# Designing a minibinder for a Chitinophaga LytTR-type domain

The surface covered by the binder combines β-strands, a short helical turn and several loops, with leucine and isoleucine side chains among polar and charged ones. It belongs to an HTH LytTR-type domain-containing protein from Chitinophaga. All structures and outcomes here are computed, and none comes from an experiment.

Target: MLKLASFYTSWEGQSTRIALEELMFVEIMEDSCVLHLEDSRVMSDNGAEKIMSYLPEDSFLRVRHKYMINLKYVTDINEDYVYVGTIRIALRSRVQRMN

Starting binder, 85 residues: MTEPEKLLLDQERALRSPIVLYVLHRLLGYLARHDPEARRAWRELRRAIRAHERRPGRATRERVERTLERAVDAVIEDRERRKRQ

Predicted structure:
Amino acid sequence: MLKLASFYTSWEGQSTRIALEELMFVEIMEDSCVLHLEDSRVMSDNGAEKIMSYLPEDSFLRVRHKYMINLKYVTDINEDYVYVGTIRIALRSRVQRMN
Amino acid sequence: MTEPEKLLLDQERALRSPIVLYVLHRLLGYLARHDPEARRAWRELRRAIRAHERRPGRATRERVERTLERAVDAVIEDRERRKRQ
């Protein structure tokens, strides 16, 4: 089965075409998502489950149930962060120094 | 050298950290997706990681080390071949 090259999503009644090659990562909200592209951000009324159904599993990595990261854009990794393009995403919740 | 190749060559970081190893093996799977030999090497690594998670020990750790090196080598070789074309 061929992978989708793009998909459509909506925000407040407006439809936007999302090219998978340009999608760096998805930020998951309660009832919506923010799609982070190379040059823009697109809000989506679709929940995480719907958006994830468009994303190839071999190309996207889920982080802390809050992000889906396009592995194409990974530039560096350490114990605390994965670097995606020009930003970094926490791999786990930070635990502050205890008393 | 490109960013992904630089990261792939720092295998020591991955071997010290389960989180780094997990993300790196997922990245290797992505990079290997179009080359059957790289894909095979990547599957061997995935199996070795799973075996080590079930039974941590020197033998399973050494298997992860060997398969990681082989998977990285296969991916890099595929990318070098593509550059020459």

The binder meets the target through its first two helices and the loop between them. Each variant is made from, and compared with, the best design so far, called the working design. All mutations are in the binder.

## The first two helices

What does E3Q/Y22E do? The binder's E3, in the first helix, rests against target T75, and its Y22, in the second, lies on target L61. The predicted effect is strongly negative, and the variant has no reliable placement. Replacing an aromatic ring with a charge beside leucine may be costly, although the two mutations cannot be separated.

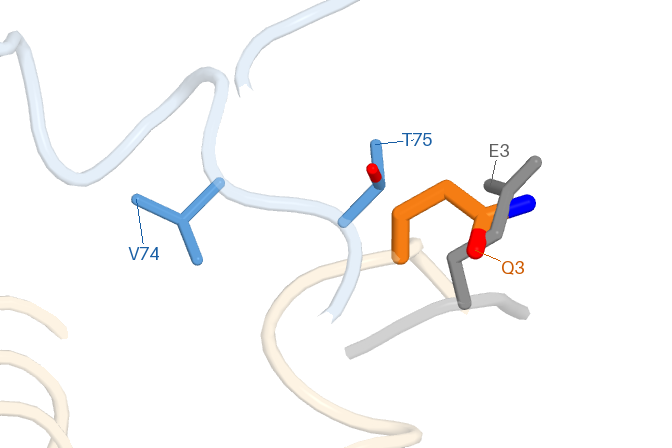
E3Q near target V74 and T75, with the old side chain in gray, the new one in orange and target residues in blue. Dashes in these pictures mark polar contacts in a single prediction; the text follows the consensus of the predictions, so the two can differ.

How does L7E fare, given that this first-helix leucine touches target D76 and I77? The modelled interface is essentially unchanged, and the starting binder remains the working design. Binder E7 makes no lasting contact, but its neighbour L8 now meets the same target residues, which may compensate.

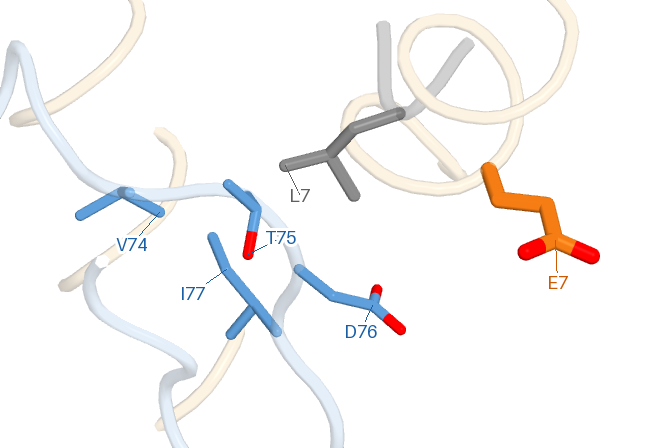
L7E beside target V74, T75, D76 and I77.

What follows from E3D/L24A? Binder E3 contacts target T75, while binder L24, in the second helix, only grazes target I77. The variant is predicted to bind worse. The shorter aspartate loses its hold on T75, and alanine still grazes I77. Either the lost contact or weaker support within the binder could be responsible.

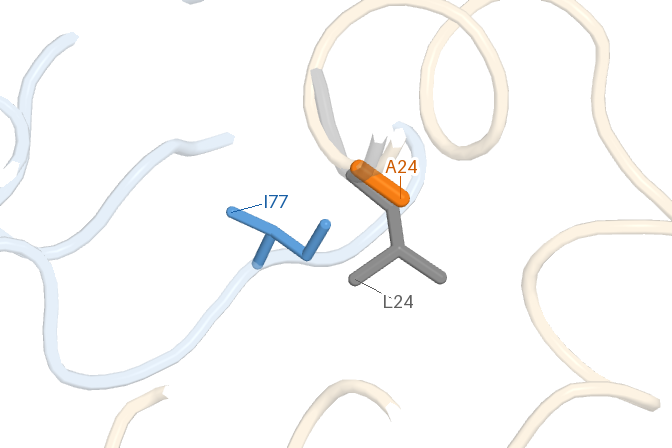
L24A near target I77.

## The second helix and the hydrophobic patch

Can the second helix take V23R/L27N? Binder V23 sits against target L61 and I77, and binder L27 against target L71. The modelled interface deteriorates sharply, with no dependable binding arrangement. A bulky cation and a polar amide are probably poor replacements on a hydrophobic patch, where they would shed water without finding good partners.

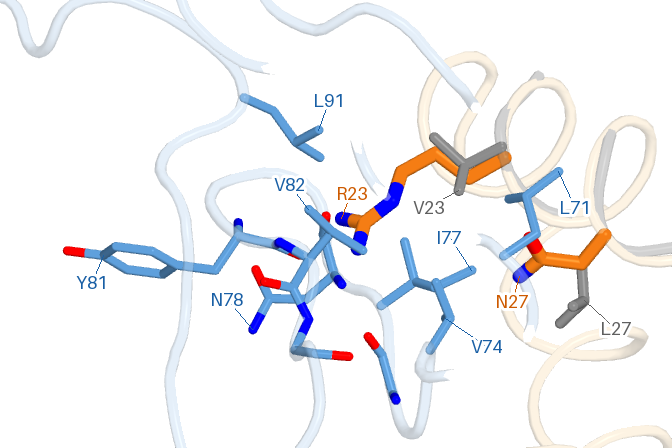
V23R/L27N laid onto the working design's pose, with target residues including L71, V74, I77 and L91.

What about Y30E, farther along that helix, where the tyrosine covers target S59, L71 and K72? The variant is predicted to bind much worse and cannot be placed with confidence. Glutamate might in principle pair with the target's lysine, but it apparently cannot replace the ring's broad surface.

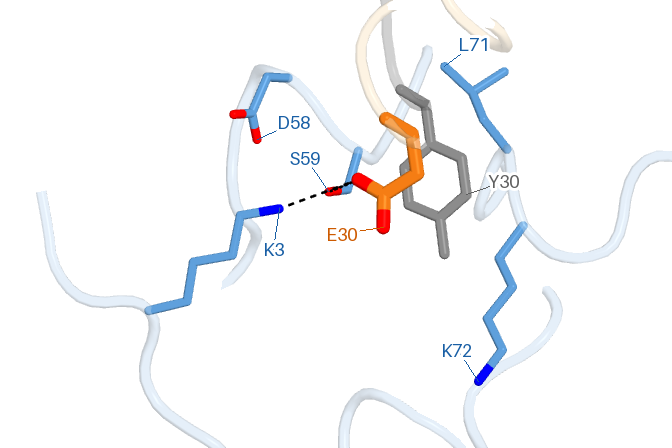
Y30E among target D58, S59, L71 and K72.

How does the patch respond to L24M/L27T? Binder L24 brushes target I77, and binder L27 leans on target L71. The predicted effect is negative. Methionine keeps the faint contact, threonine hardly reaches L71, and binder R13 gains contact with target N78. Reduced hydrophobic coverage at position 27 is a plausible cause, though it is not tested alone.

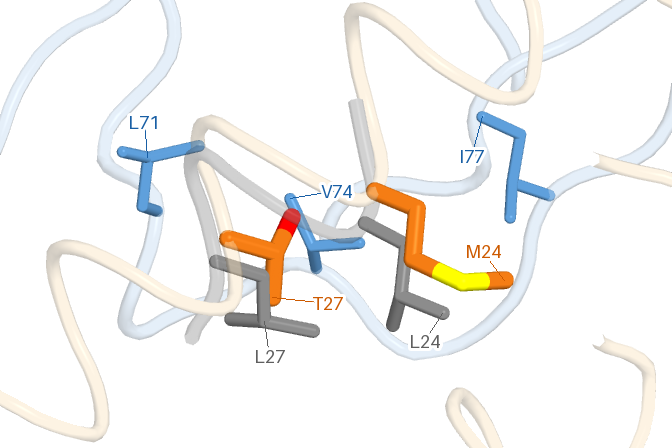
L24M/L27T near target L71, V74 and I77.

## The loops and the rim

What happens with D35N/D73K? Neither binder D35, in the loop after the second helix, nor binder D73, in the fourth helix, has a lasting target contact. The variant is predicted to bind better and becomes the working design. The new residues also stay clear of the target, so contacts do not explain the gain. A less negative binder might suit this partly acidic surface.

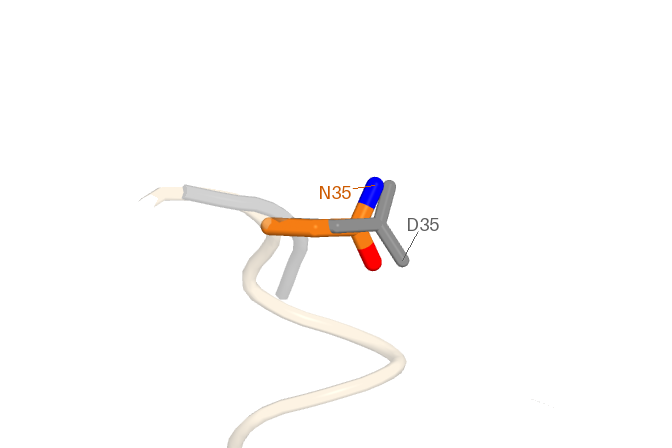
D35N, with no target residue close enough to be drawn.

What is the effect of S17N/Y30F? Binder S17, in the loop between the first two helices, touches target E79, and binder Y30 spans target S59, L71 and K72. The modelled interface deteriorates greatly. Asparagine only skims E79, and phenylalanine keeps L71 and K72 but loses S59. The salt bridge from binder R13 to target D76 disappears, as does the packing of binder L27 against target L71. The missing hydroxyl may matter, but so may the altered loop.

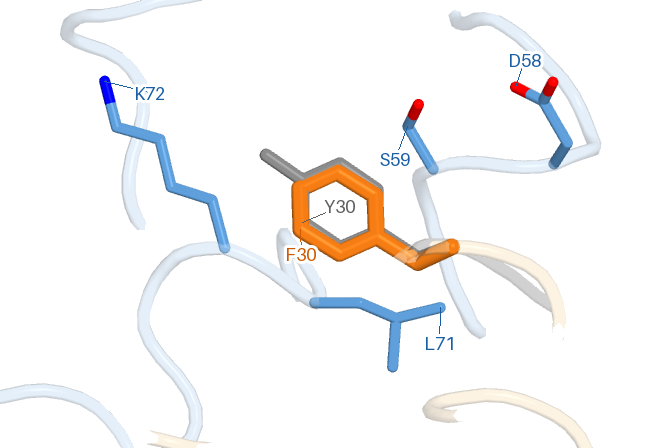
Y30F beside target D58, S59, L71 and K72.

## The strand edge and the second helix

What does D10Y bring to a first-helix position where aspartate makes no sustained target contact? The predicted effect is positive, and the mutation joins the working design. Tyrosine hydrogen-bonds to the backbone of target T75 and D76 and lies against D76 and I77. Binder K6 also gains a hydrogen bond to the T75 backbone, while binder L7 and S17 lose their packing. Tyrosine probably suits this strand because it offers both a hydrophobic ring and a hydroxyl that can reach the backbone.

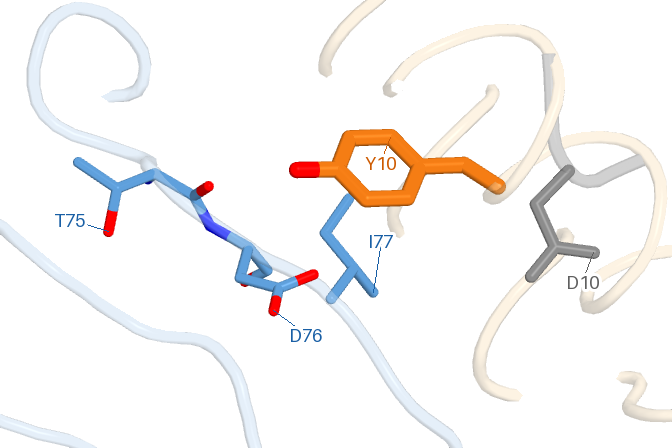
D10Y beside target T75, D76 and I77, with the earlier binder laid onto the variant's pose.

Can glutamines serve in R26Q/Y30Q? Binder R26 hydrogen-bonds to the backbone of target E57 and F60 and touches L61, while binder Y30 covers target S59, L71 and K72. Predicted binding is far worse. Binder Q26 retains only L61, and Q30 loses S59. Binder V20 and V23 slip from target I77 and L61 respectively, and binder R33 comes close to the like-charged target K72. The amides seem unable to reproduce the original bonds and coverage.

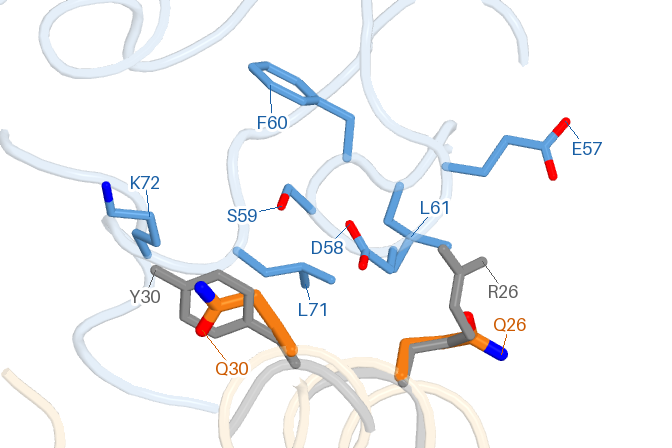
R26Q/Y30Q with target E57, S59, F60, L61, L71 and K72.

How does Y30E behave in the present working design, where the ring still meets target S59, L71 and K72? It is predicted to bind worse. This time glutamate hydrogen-bonds to S59 and touches L71 and K72. Binder R33 also bonds to target S59, and binder S17 regains target E79. The added polar contacts apparently do not make up for the tyrosine.

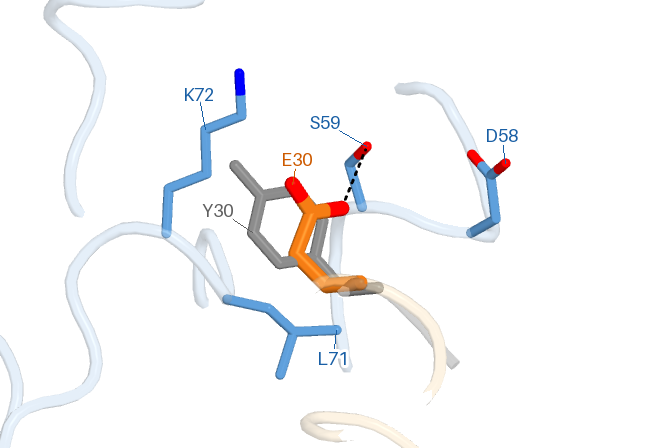
Y30E near target D58, S59, L71 and K72.

What comes of K6F/L24A? Binder K6 hydrogen-bonds to the backbone of target T75, and binder L24 lightly touches target I77. The predicted effect is strongly negative. Phenylalanine cannot donate that bond and only brushes T75, while alanine keeps the light contact. The lost bond is a likely contributor, but L24A also appears in an earlier unfavourable variant and may share the cost.

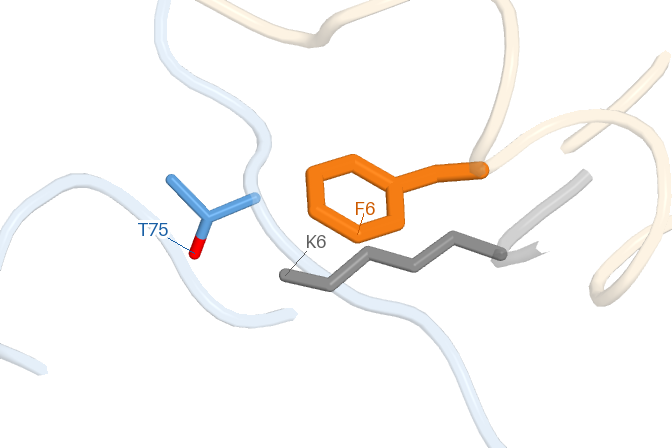
K6F beside target T75.

## In and around the contact face

Does P4E/H25F matter, when neither binder P4 in the first helix nor binder H25 in the second has a persistent target contact? The modelled interface improves, and both mutations are carried forward. Neither new residue engages the target steadily, so the contacts offer no explanation. An effect on the binder's own helices is possible.

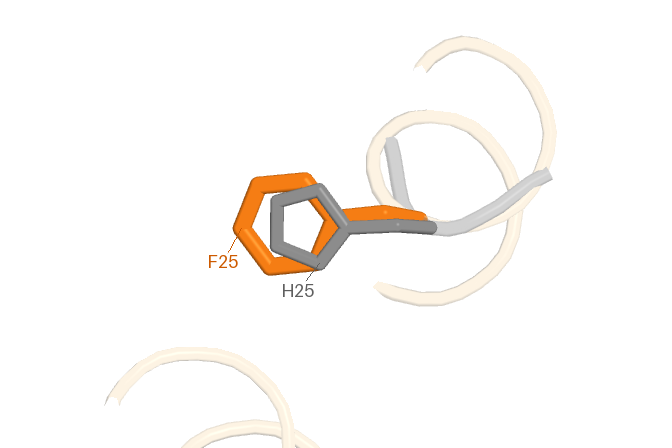
H25F, with no target residue near enough to be shown.

What does L27M/Y30T do? Binder L27 now only grazes target L71, V74 and I77, while binder Y30 rests on target S59, L71 and K72. The variant is predicted to bind much worse. Methionine settles against V74, and threonine trades the ring's contacts for a hydrogen bond to the backbone of target D58. Binder R33 gains a salt bridge to D58 and a hydrogen bond to S59. However, binder Y22 and R26 leave target L61, and binder V23 leaves target L91, suggesting that the helix shifts at the expense of its hydrophobic fit.

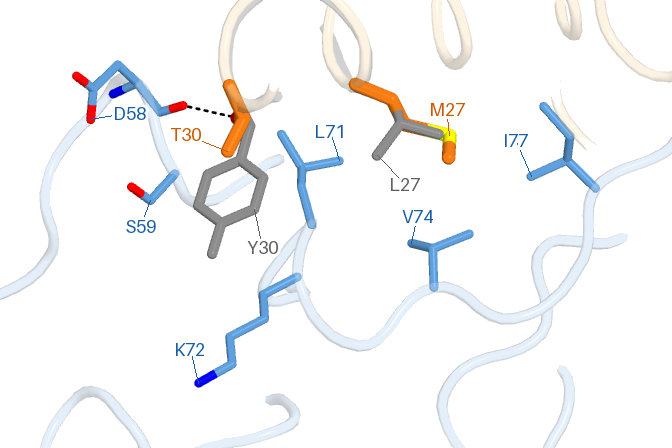
L27M/Y30T with target D58, S59, L71, K72, V74 and I77.

How does I19T/R26V compare? Binder I19, early in the second helix, contacts target L91 and R92. Binder R26 bonds to the backbone of target E57 and F60 and touches L61. The modelled interface deteriorates severely. Threonine keeps only L91, and valine touches target L61 and L71 but cannot make the backbone bonds. Extra hydrophobic contact seems insufficient to offset these losses.

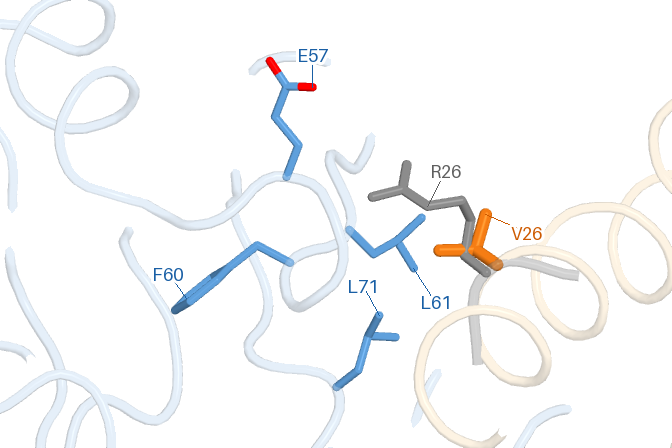
R26V among target E57, F60, L61 and L71.

## The strand and its neighbouring loops

What happens with Y10S, where the tyrosine bonds to the backbone of target T75 and lies against D76 and I77? The predicted effect is large and negative. Serine retains only I77. Binder K6 also loses its bond to target T75, and binder V23 its contact with target L91. Like the original aspartate, serine is probably too short to do the tyrosine's job, despite having a hydroxyl.

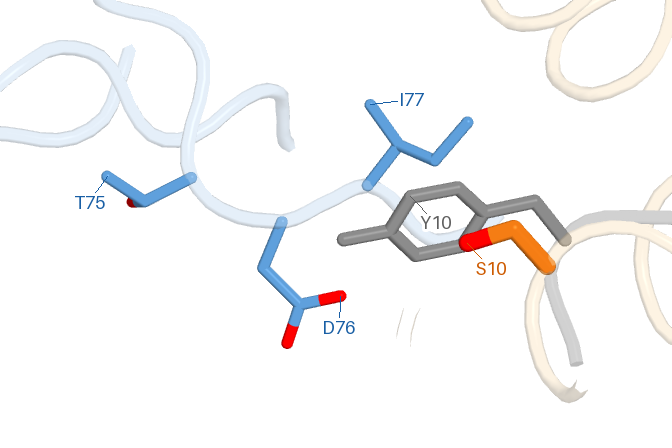
Y10S beside target T75, D76 and I77.

What about R13D/V23Q? Binder R13, in the first helix, forms a salt bridge with target D76, bonds to the backbone of I77 and touches N78. Binder V23 nestles among target L61, I77 and L91. The variant is predicted to bind far worse, and its position on the target is uncertain. Aspartate would face a like charge and glutamine a hydrophobic patch, so either could be damaging.

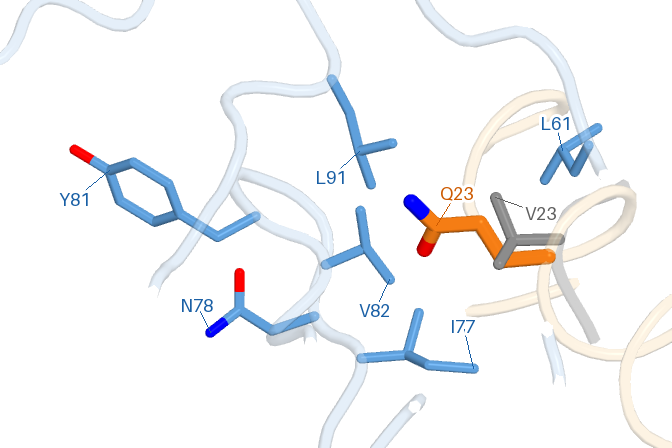
V23Q laid onto the working design's pose, with target residues including L61, I77 and L91.

How does S17N/Y30T fare? Binder S17 now just skims target E79, and binder Y30 covers target S59, L71 and K72. The predicted effect is strongly negative, with no trustworthy arrangement of the complex. Loss of the ring fits the other results at position 30, although S17N is never examined alone.

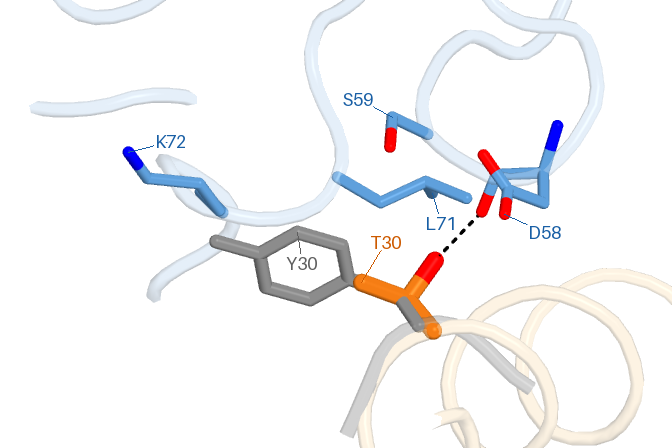
Y30T near target D58, S59, L71 and K72.

What does V20A/R26E change? Binder V20, in the second helix, meets target I77, N78 and E79, while binder R26 holds the backbone of target E57 and F60 and touches L61. The modelled interface deteriorates greatly. Alanine hardly reaches the valine's partners, and glutamate keeps only L61. Glutamate cannot donate hydrogen bonds as arginine does, and acidic target E57 may repel it.

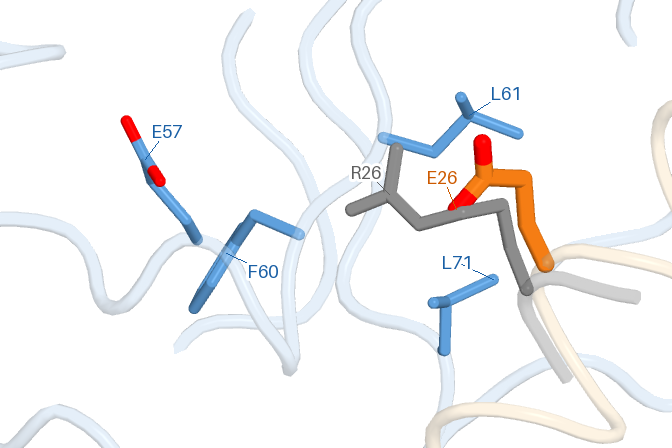
R26E beside target E57, F60, L61 and L71.

## The assembled interface

The best design overall carries P4E/D10Y/H25F/D35N/D73K. It is predicted to bind far better than the starting binder, and its interface is modelled with confidence.

Final binder: MTEEEKLLLYQERALRSPIVLYVLFRLLGYLARHNPEARRAWRELRRAIRAHERRPGRATRERVERTLERAVKAVIEDRERRKRQ

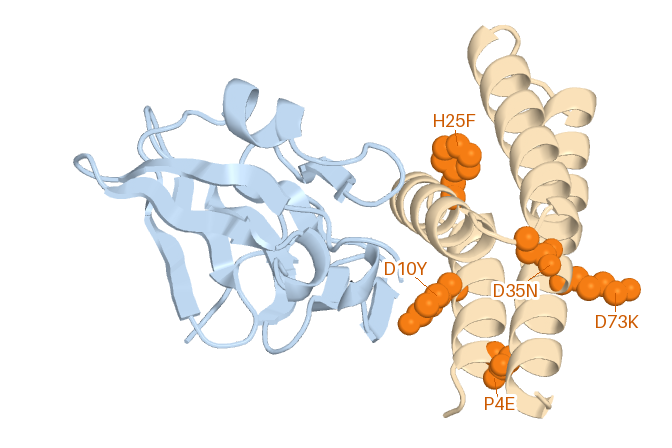
The final complex, with the target in pale blue, the binder in pale orange and side chains that differ from the start as orange spheres.

Along the target strand from T75 to N78, the predictions favor long side chains that can donate hydrogen bonds. Binder Y10 combines a backbone bond with ring packing, K6 reaches the T75 backbone, and R13 pairs with D76. At the backbone of target E57 and F60, they favor arginine at binder position 26.

Over target L61, I77 and L91, the predictions favor hydrophobic coverage from binder I19, V20, Y22 and V23, with L27 nearby and Y30 across target S59, L71 and K72. The evidence is most direct for the tyrosines at positions 10 and 30, since the other preferences rest on paired mutations. Binder position 7 tolerates glutamate in the starting design, and changes away from the contact face can help for reasons that remain unclear.

The predictions argue against putting charged or polar groups on the hydrophobic patch, replacing either of those tyrosines, or giving up the arginines that reach the target's backbone.